# Reshaping a nanobody against a Bradyrhizobium response regulator

The target is a response regulator from Bradyrhizobium, possibly just one domain of it. The binding site spans two helical stretches and nearby loops, where hydrophobic side chains lie among polar and acidic ones.

Target sequence: MSGAVRVLVVEDEALICTSIEDAVVKSGFEACSVDSGEAALSTFLDGREGCRALLTEVNLGDGISGWGLARQIREITPNFPVVYMTSASAPD

Starting nanobody (VHH): QVQLVESGGALVQPGGSLRLSCAASGFTFGSAAVRWYRQAPGKEREWVAGMIISISLTSYEDSVKGRFTISRDDARNTVYLQMNSLKPEDTAVYYCNVLRGEEYWGQGTQVTVSS

The two are predicted to dock like this:
Amino acid sequence: MSGAVRVLVVEDEALICTSIEDAVVKSGFEACSVDSGEAALSTFLDGREGCRALLTEVNLGDGISGWGLARQIREITPNFPVVYMTSASAPD
Amino acid sequence: QVQLVESGGALVQPGGSLRLSCAASGFTFGSAAVRWYRQAPGKEREWVAGMIISISLTSYEDSVKGRFTISRDDARNTVYLQMNSLKPEDTAVYYCNVLRGEEYWGQGTQVTVSS
């Protein structure tokens, strides 16, 4: 089934998340957005969502970070595309 | 070669319980996502529940929350779906699905809930 690539967007600030969703859609993708790393993993599990890439804030408050989230997904699907969002440079 | 075999499907009365099994061979579940799907006659296959094995994270479709529970037995390389308070609308063929690099499907097991 063909269609626009769906991107899993993880951002805990609602107004920032809306801005990111708009940018994703303007770039020709669909957005599935959640506000925590745990919610992102649940969305990844939901076979109806079909997300093909991850766009995540590094700092997600309590729980898993954007780095931990990406590691979990890549242990399952090693070549899953990931883009990180942060106000500071992230190590590795 | 990876193989998934579902078992445990049966005919039960409404309100009854069943436990489905998905046994894997050719790999261990350790880093997999395991999901259960079902397909009722004349309907499209639908996602029911899933588990990320390494961290035991579970997620459930709304209509089964509180009634269905995923668990696992690493020694038997098996994942279970415990189904309680079964309703006629739960009647379907249930499929195990595993994502580990690639996606793998079992052959399905029939669950029928009828008076």

Residues are numbered sequentially along each chain, not by an antibody scheme. All structures and binding effects here are computed predictions, not laboratory measurements. Each design makes swaps in the template, the best nanobody so far, within its binding loops CDR1, CDR2 and CDR3.

## Ser31→Gly

Ser31 in CDR1 rests against target Glu75. What happens without its side chain?

Result: Predicted binding is about the same, and the template stays. Gly31 only grazes target Glu75 and Ile76, so the serine contact probably contributes little.

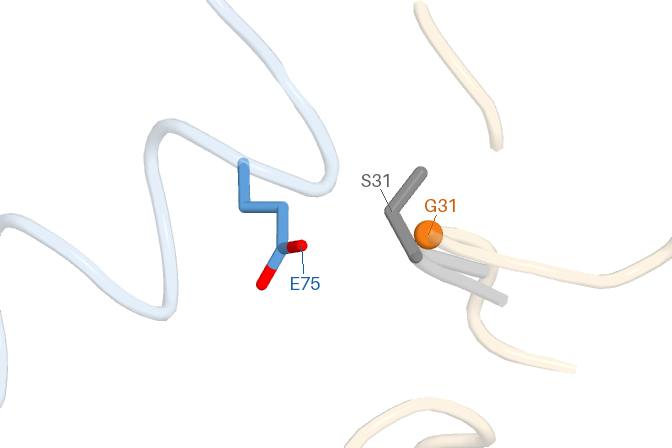
Ser31→Gly beside target Glu75, with the old side chain gray, the new residue orange and the target blue. Here and below, any dashes link polar atoms that lie close in one sampled model; the discussion ignores those that don't recur across predictions.

## Ser31→Gly/Met51→Leu/Leu57→Phe

In CDR2, Met51 brushes target Leu45 and Leu57 leans on target Leu41. What if both change alongside the glycine swap?

Result: This design ranks higher and becomes the template. Phe57 reaches target Glu38, Leu41 and Leu45, while Gly31 and Leu51 make only marginal contact. Binder Arg35 and Tyr37 gain hydrogen bonds to the backbone of target Leu45 and Asp46, respectively, and binder Ser54 gains one to target Glu75. Framework Trp47 loses its bond to target Leu45 and its contact with target Arg48. The broad ring plausibly helps, though this design cannot separate the swaps.

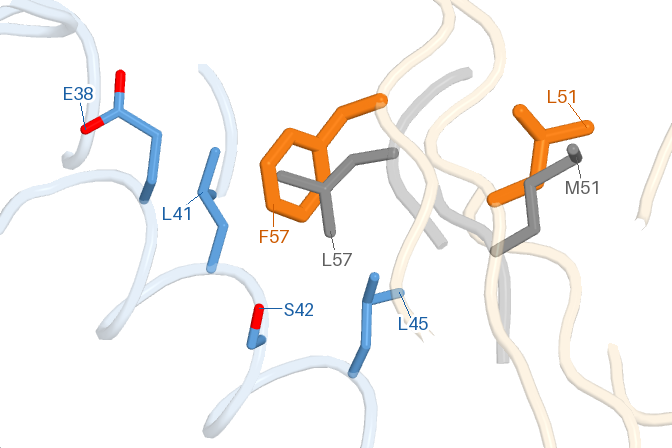
Leu57→Phe and Met51→Leu with target Glu38, Leu41, Ser42 and Leu45.

## Ile52→Val

Ile52 in CDR2 sits against target Leu41, Leu45 and Ile76. Does trimming one carbon matter?

Result: Predicted binding is stronger, and valine is carried forward. It keeps target Leu45 and Ile76 but gives up Leu41. The contacts alone do not explain the gain; perhaps a smaller residue fits more easily beside binder Phe57.

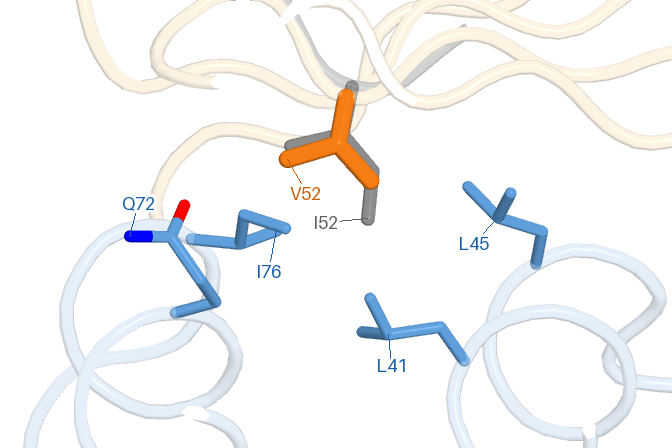
Ile52→Val among target Leu41, Leu45, Gln72 and Ile76.

## Gly31→Gln/Ser54→Tyr/Ser59→Lys

Gly31 skims target Glu75 and Ile76. In CDR2, Ser54 hydrogen-bonds to target Gln72 and Glu75, and Ser59 to target Ser42. How do larger residues fare here?

Result: The design ranks far lower and is set aside. It cannot be placed reliably on the target, so its contacts are unknown. Crowding at the serine positions is one possible cause.

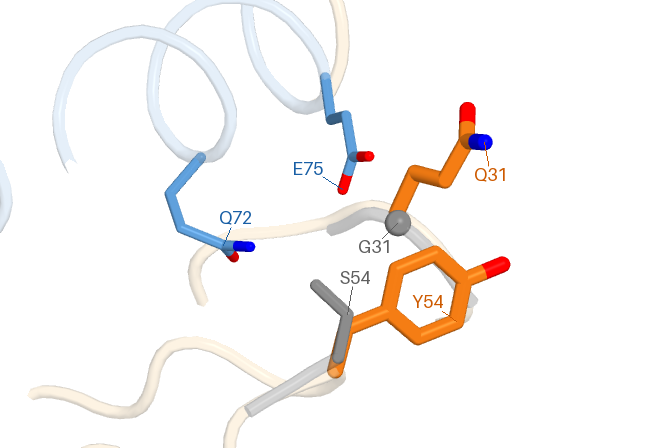
Ser54→Tyr and Gly31→Gln near target Gln72 and Glu75.

## Phe57→Ser

Phe57 covers target Glu38, Leu41 and Leu45. What does a small polar residue do in its place?

Result: Predicted binding is much weaker, so phenylalanine stays. Ser57 scarcely reaches target Leu41, and binder Ser59 loses its hydrogen bond to target Ser42. Serine probably leaves the hydrophobic patch poorly covered.

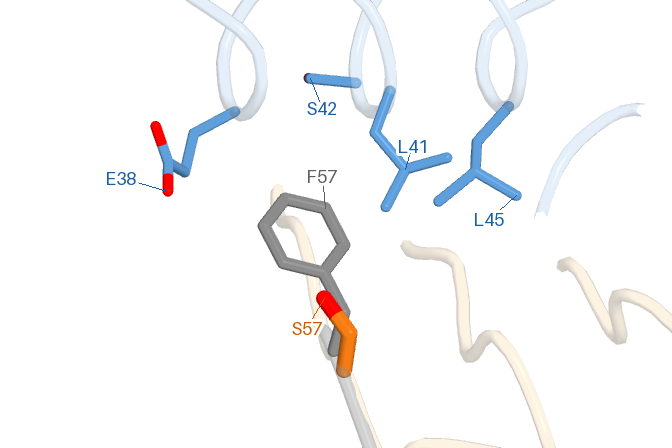
Phe57→Ser with target Glu38, Leu41, Ser42 and Leu45.

## Gly30→Ser/Ala32→Ser/Ile55→Thr

In CDR1, Gly30 has no lasting contact and Ala32 just brushes target Ile76. Ile55 in CDR2 lies against target Gln72. What if each gains a hydroxyl group?

Result: The nanobody is predicted to bind more tightly, and all three swaps enter the template. Thr55 keeps its contact with target Gln72 and adds a hydrogen bond to it, while binder Ser54 loses its bond to that residue. Binder Phe57 now also meets target Ile64. The new serines add no contacts, so pairing threonine with the glutamine amide is a plausible explanation, though it is not isolated.

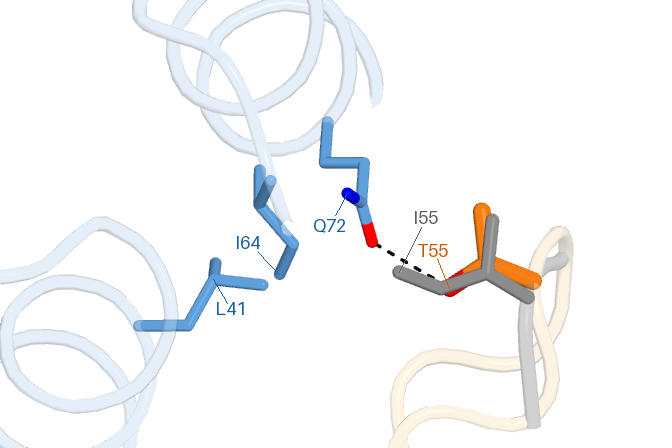
Ile55→Thr beside target Leu41, Ile64 and Gln72.

## Phe57→Leu

Phe57 now touches target Glu38, Leu41, Leu45 and Ile64. How does the original leucine compare in this setting?

Result: It ranks far lower, leaving the template unchanged. Leu57 holds target Leu41 and Ile64 but misses Glu38 and Leu45, although binder Tyr37 gains a hydrogen bond to the target's Leu45 backbone. Hydrophobicity alone seems insufficient without the ring's reach.

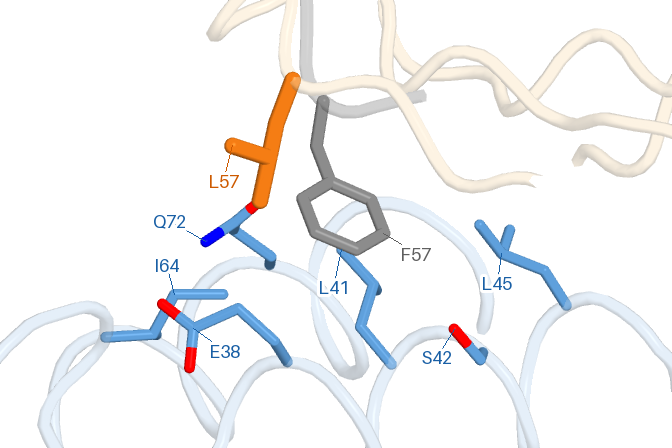
Phe57→Leu with target Glu38, Leu41, Ser42, Leu45, Ile64 and Gln72.

## Arg35→Tyr

Arg35 in CDR1 lies along target Leu45 and hydrogen-bonds to its backbone. What does an aromatic residue do here?

Result: Predicted binding is far weaker, and arginine is kept. No dependable bound arrangement emerges. A rigid ring may be unable to follow the flexible arginine's path to the target backbone.

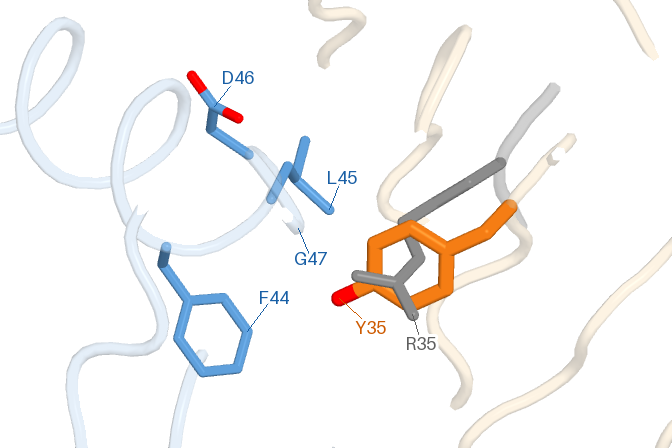
Arg35→Tyr near target Phe44, Leu45, Asp46 and Gly47.

## Phe29→Leu/Leu51→Met/Val52→Pro

Phe29 in CDR1 makes no consistent contact, Leu51 grazes target Leu45, and Val52 nestles against target Leu45 and Ile76. What follows from changing all three?

Result: This combination ranks much lower and is dropped. Its position on the target is too uncertain to read contacts. Proline could distort CDR2, but the other swaps may also contribute.

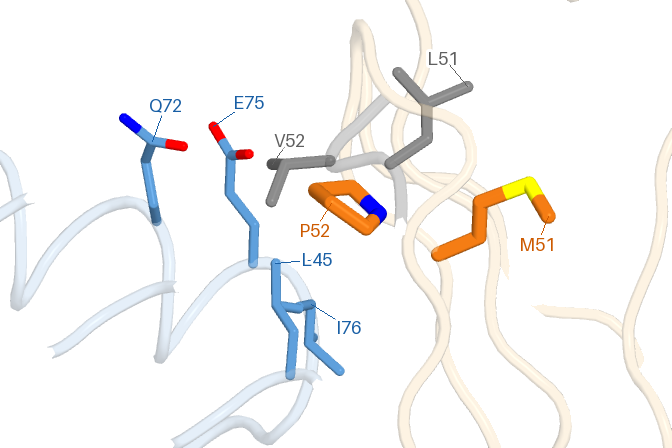
Val52→Pro and Leu51→Met with target Leu45, Gln72, Glu75 and Ile76.

## Arg35→Thr

Arg35 both touches target Leu45 and bonds to its backbone. How does a short polar side chain compare?

Result: The design is predicted to bind more weakly, so Arg35 remains. Thr35 loses the bond and hardly meets target Leu45, while binder Tyr37 shifts its hydrogen bond from the backbone of target Asp46 to that of Gly47. Threonine is probably too short.

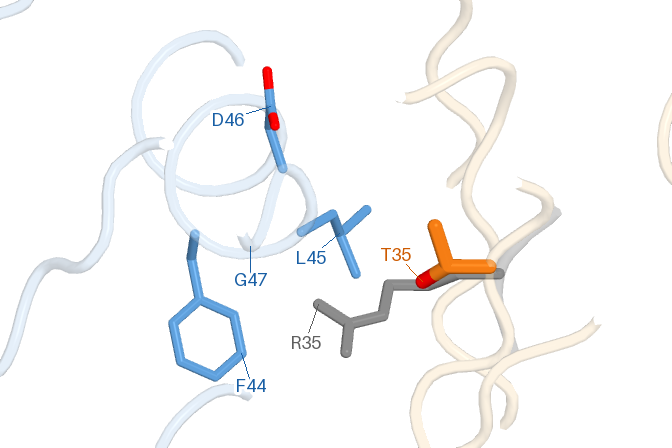
Arg35→Thr near target Phe44, Leu45, Asp46 and Gly47.

## Thr55→Glu

Thr55 touches and hydrogen-bonds to target Gln72. What does a negative charge bring?

Result: Predicted binding is weaker, and threonine stays. Glu55 forms a salt bridge with target Arg71 and still touches Gln72, but loses that hydrogen bond. The charge pair may not repay the cost of shedding water and restraining a longer side chain.

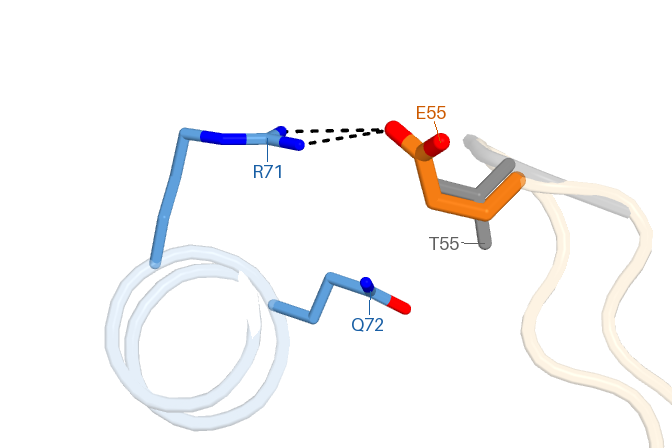
Thr55→Glu beside target Arg71 and Gln72.

## Ser59→Arg

Ser59 sits against target Ser42 and hydrogen-bonds to it. How does a long, positive residue fare?

Result: It ranks lower and is not kept. Arg59 retains the contact but not the bond, suggesting that a short hydroxyl group better suits this spacing.

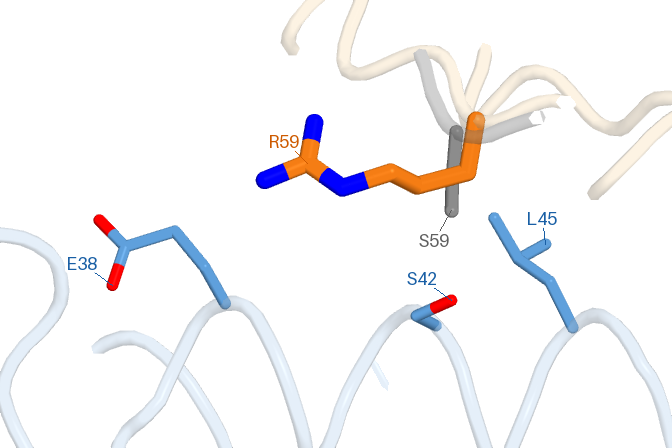
Ser59→Arg with target Glu38, Ser42 and Leu45.

## Leu99→Met

Leu99 in CDR3 presses against target Phe44 and Ile76. Does a more flexible hydrophobic residue change anything?

Result: The ranking is essentially unchanged, and the template keeps leucine. Met99 meets the same target residues, so this position appears to tolerate some variation in shape.

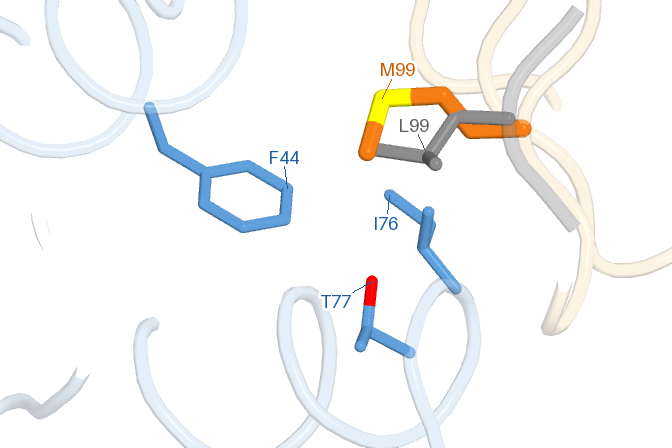
Leu99→Met beside target Phe44, Ile76 and Thr77.

## Ser32→Ala/Thr55→Val/Arg100→Asn

Ser32 and CDR3's Arg100 lightly touch target Ile76, while Thr55 hydrogen-bonds to target Gln72. What if the hydroxyls and the charge are removed?

Result: Predicted binding is much weaker, and the template stands. Ala32 and Asn100 remain peripheral. Val55 touches target Gln72 without bonding, binder Ser54 regains its bond there, and binder Phe57 loses target Ile64. Valine resembles threonine in shape, so the missing hydroxyl is a suspect, though not the only one.

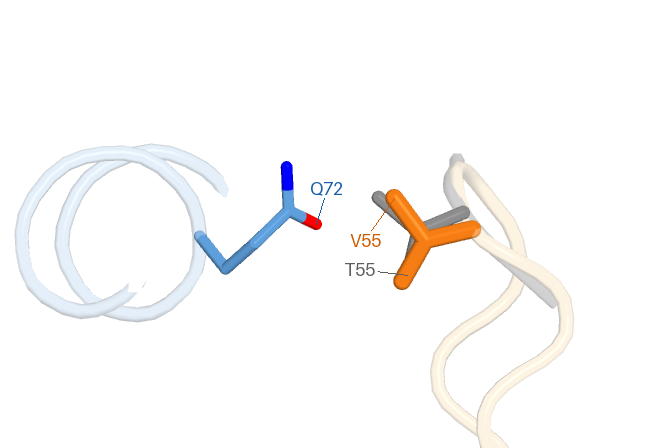
Thr55→Val beside target Gln72.

## Val52→Ile/Thr55→Ile/Arg100→Lys

Val52 contacts target Leu45 and Ile76, Thr55 bonds to target Gln72, and Arg100 skims target Ile76. How do the original isoleucines fare alongside a lysine?

Result: The design ranks lower, and none of its swaps is kept. Ile52 regains target Leu41, and Lys100 stays marginal. Ile55 touches target Gln72, but the hydrogen bond again passes to binder Ser54, and binder Phe57 loses target Ile64. This fits a preference for Val52 and Thr55 without isolating either.

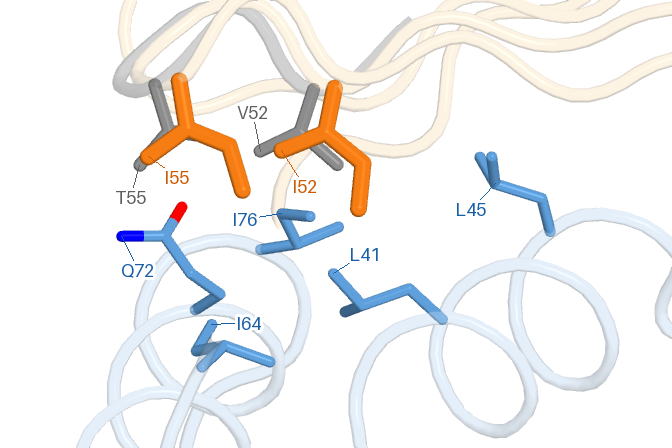
Val52→Ile and Thr55→Ile with target Leu41, Leu45, Ile64, Gln72 and Ile76.

## Arg35→Asn/Phe57→Trp/Gly101→His

Arg35 engages target Leu45, and Phe57 covers target Glu38, Leu41, Leu45 and Ile64. Gly101 in CDR3 shares a backbone hydrogen bond with target Ile76. What happens when the first shrinks and the others grow?

Result: The nanobody is predicted to bind far more weakly, so the template holds. Trp57 adds target Ser42, and His101 keeps the backbone bond while adding target Pro78. Asn35 still bonds to target Leu45 but no longer lies against it. Binder Tyr37 shifts its bond from target Asp46 to Gly47, while binder Ser59 and Leu99 lose their packing against target Ser42 and Phe44, respectively. The new contacts may come at the expense of the surrounding fit, but no single swap can be blamed.

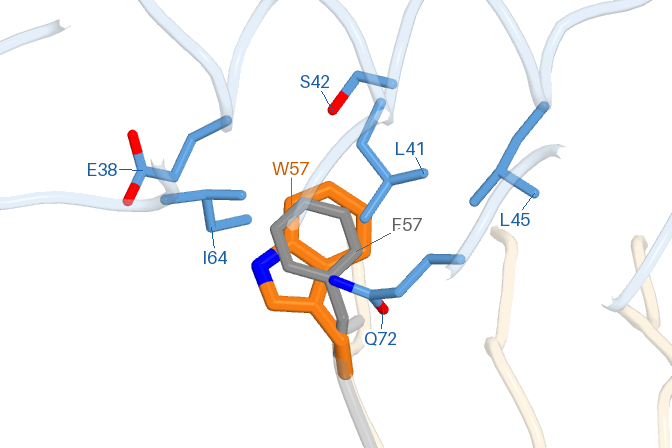
Phe57→Trp with target Glu38, Leu41, Ser42, Leu45, Ile64 and Gln72.

## What this target wants from a binder

The best design carries Gly30→Ser/Ser31→Gly/Ala32→Ser/Met51→Leu/Ile52→Val/Ile55→Thr/Leu57→Phe. It ranks far higher than the start, and its interface is predicted with confidence.

Final sequence: QVQLVESGGALVQPGGSLRLSCAASGFTFSGSAVRWYRQAPGKEREWVAGLVISTSFTSYEDSVKGRFTISRDDARNTVYLQMNSLKPEDTAVYYCNVLRGEEYWGQGTQVTVSS

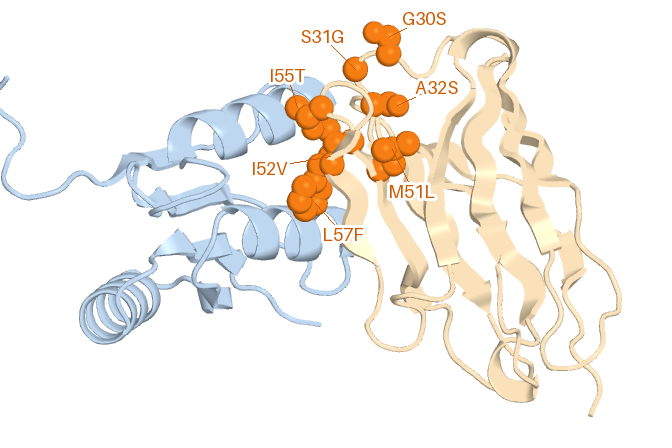
The final complex, with the target pale blue, the binder pale orange and side chains that differ from the start as orange spheres.

The predictions favor a well-fitted hydrophobic cover over target Leu41, Phe44, Leu45, Ile64 and Ile76. On the binder, that means Phe57's broad ring, a compact Val52, and leucine or methionine at position 99. Binder Ala33 and Trp47 also make contact but are never varied.

Around this core, they favor hydrogen bonds. Binder Arg35 reaches the target backbone while lying against target Leu45, and binder Tyr37 and Gly101 also bond to target backbone. The binder's small hydroxyl residues Ser54, Thr55 and Ser59 pair with target Glu75, Gln72 and Ser42, respectively.

The predictions argue against shrinking binder Phe57, replacing Arg35 with tyrosine or threonine, and putting glutamate at 55 or arginine at 59. Proline at 52, tyrosine at 54 and tryptophan at 57 are suspect too, though seen only alongside other swaps. Here, extra contacts or a new salt bridge do not by themselves make predicted binding stronger.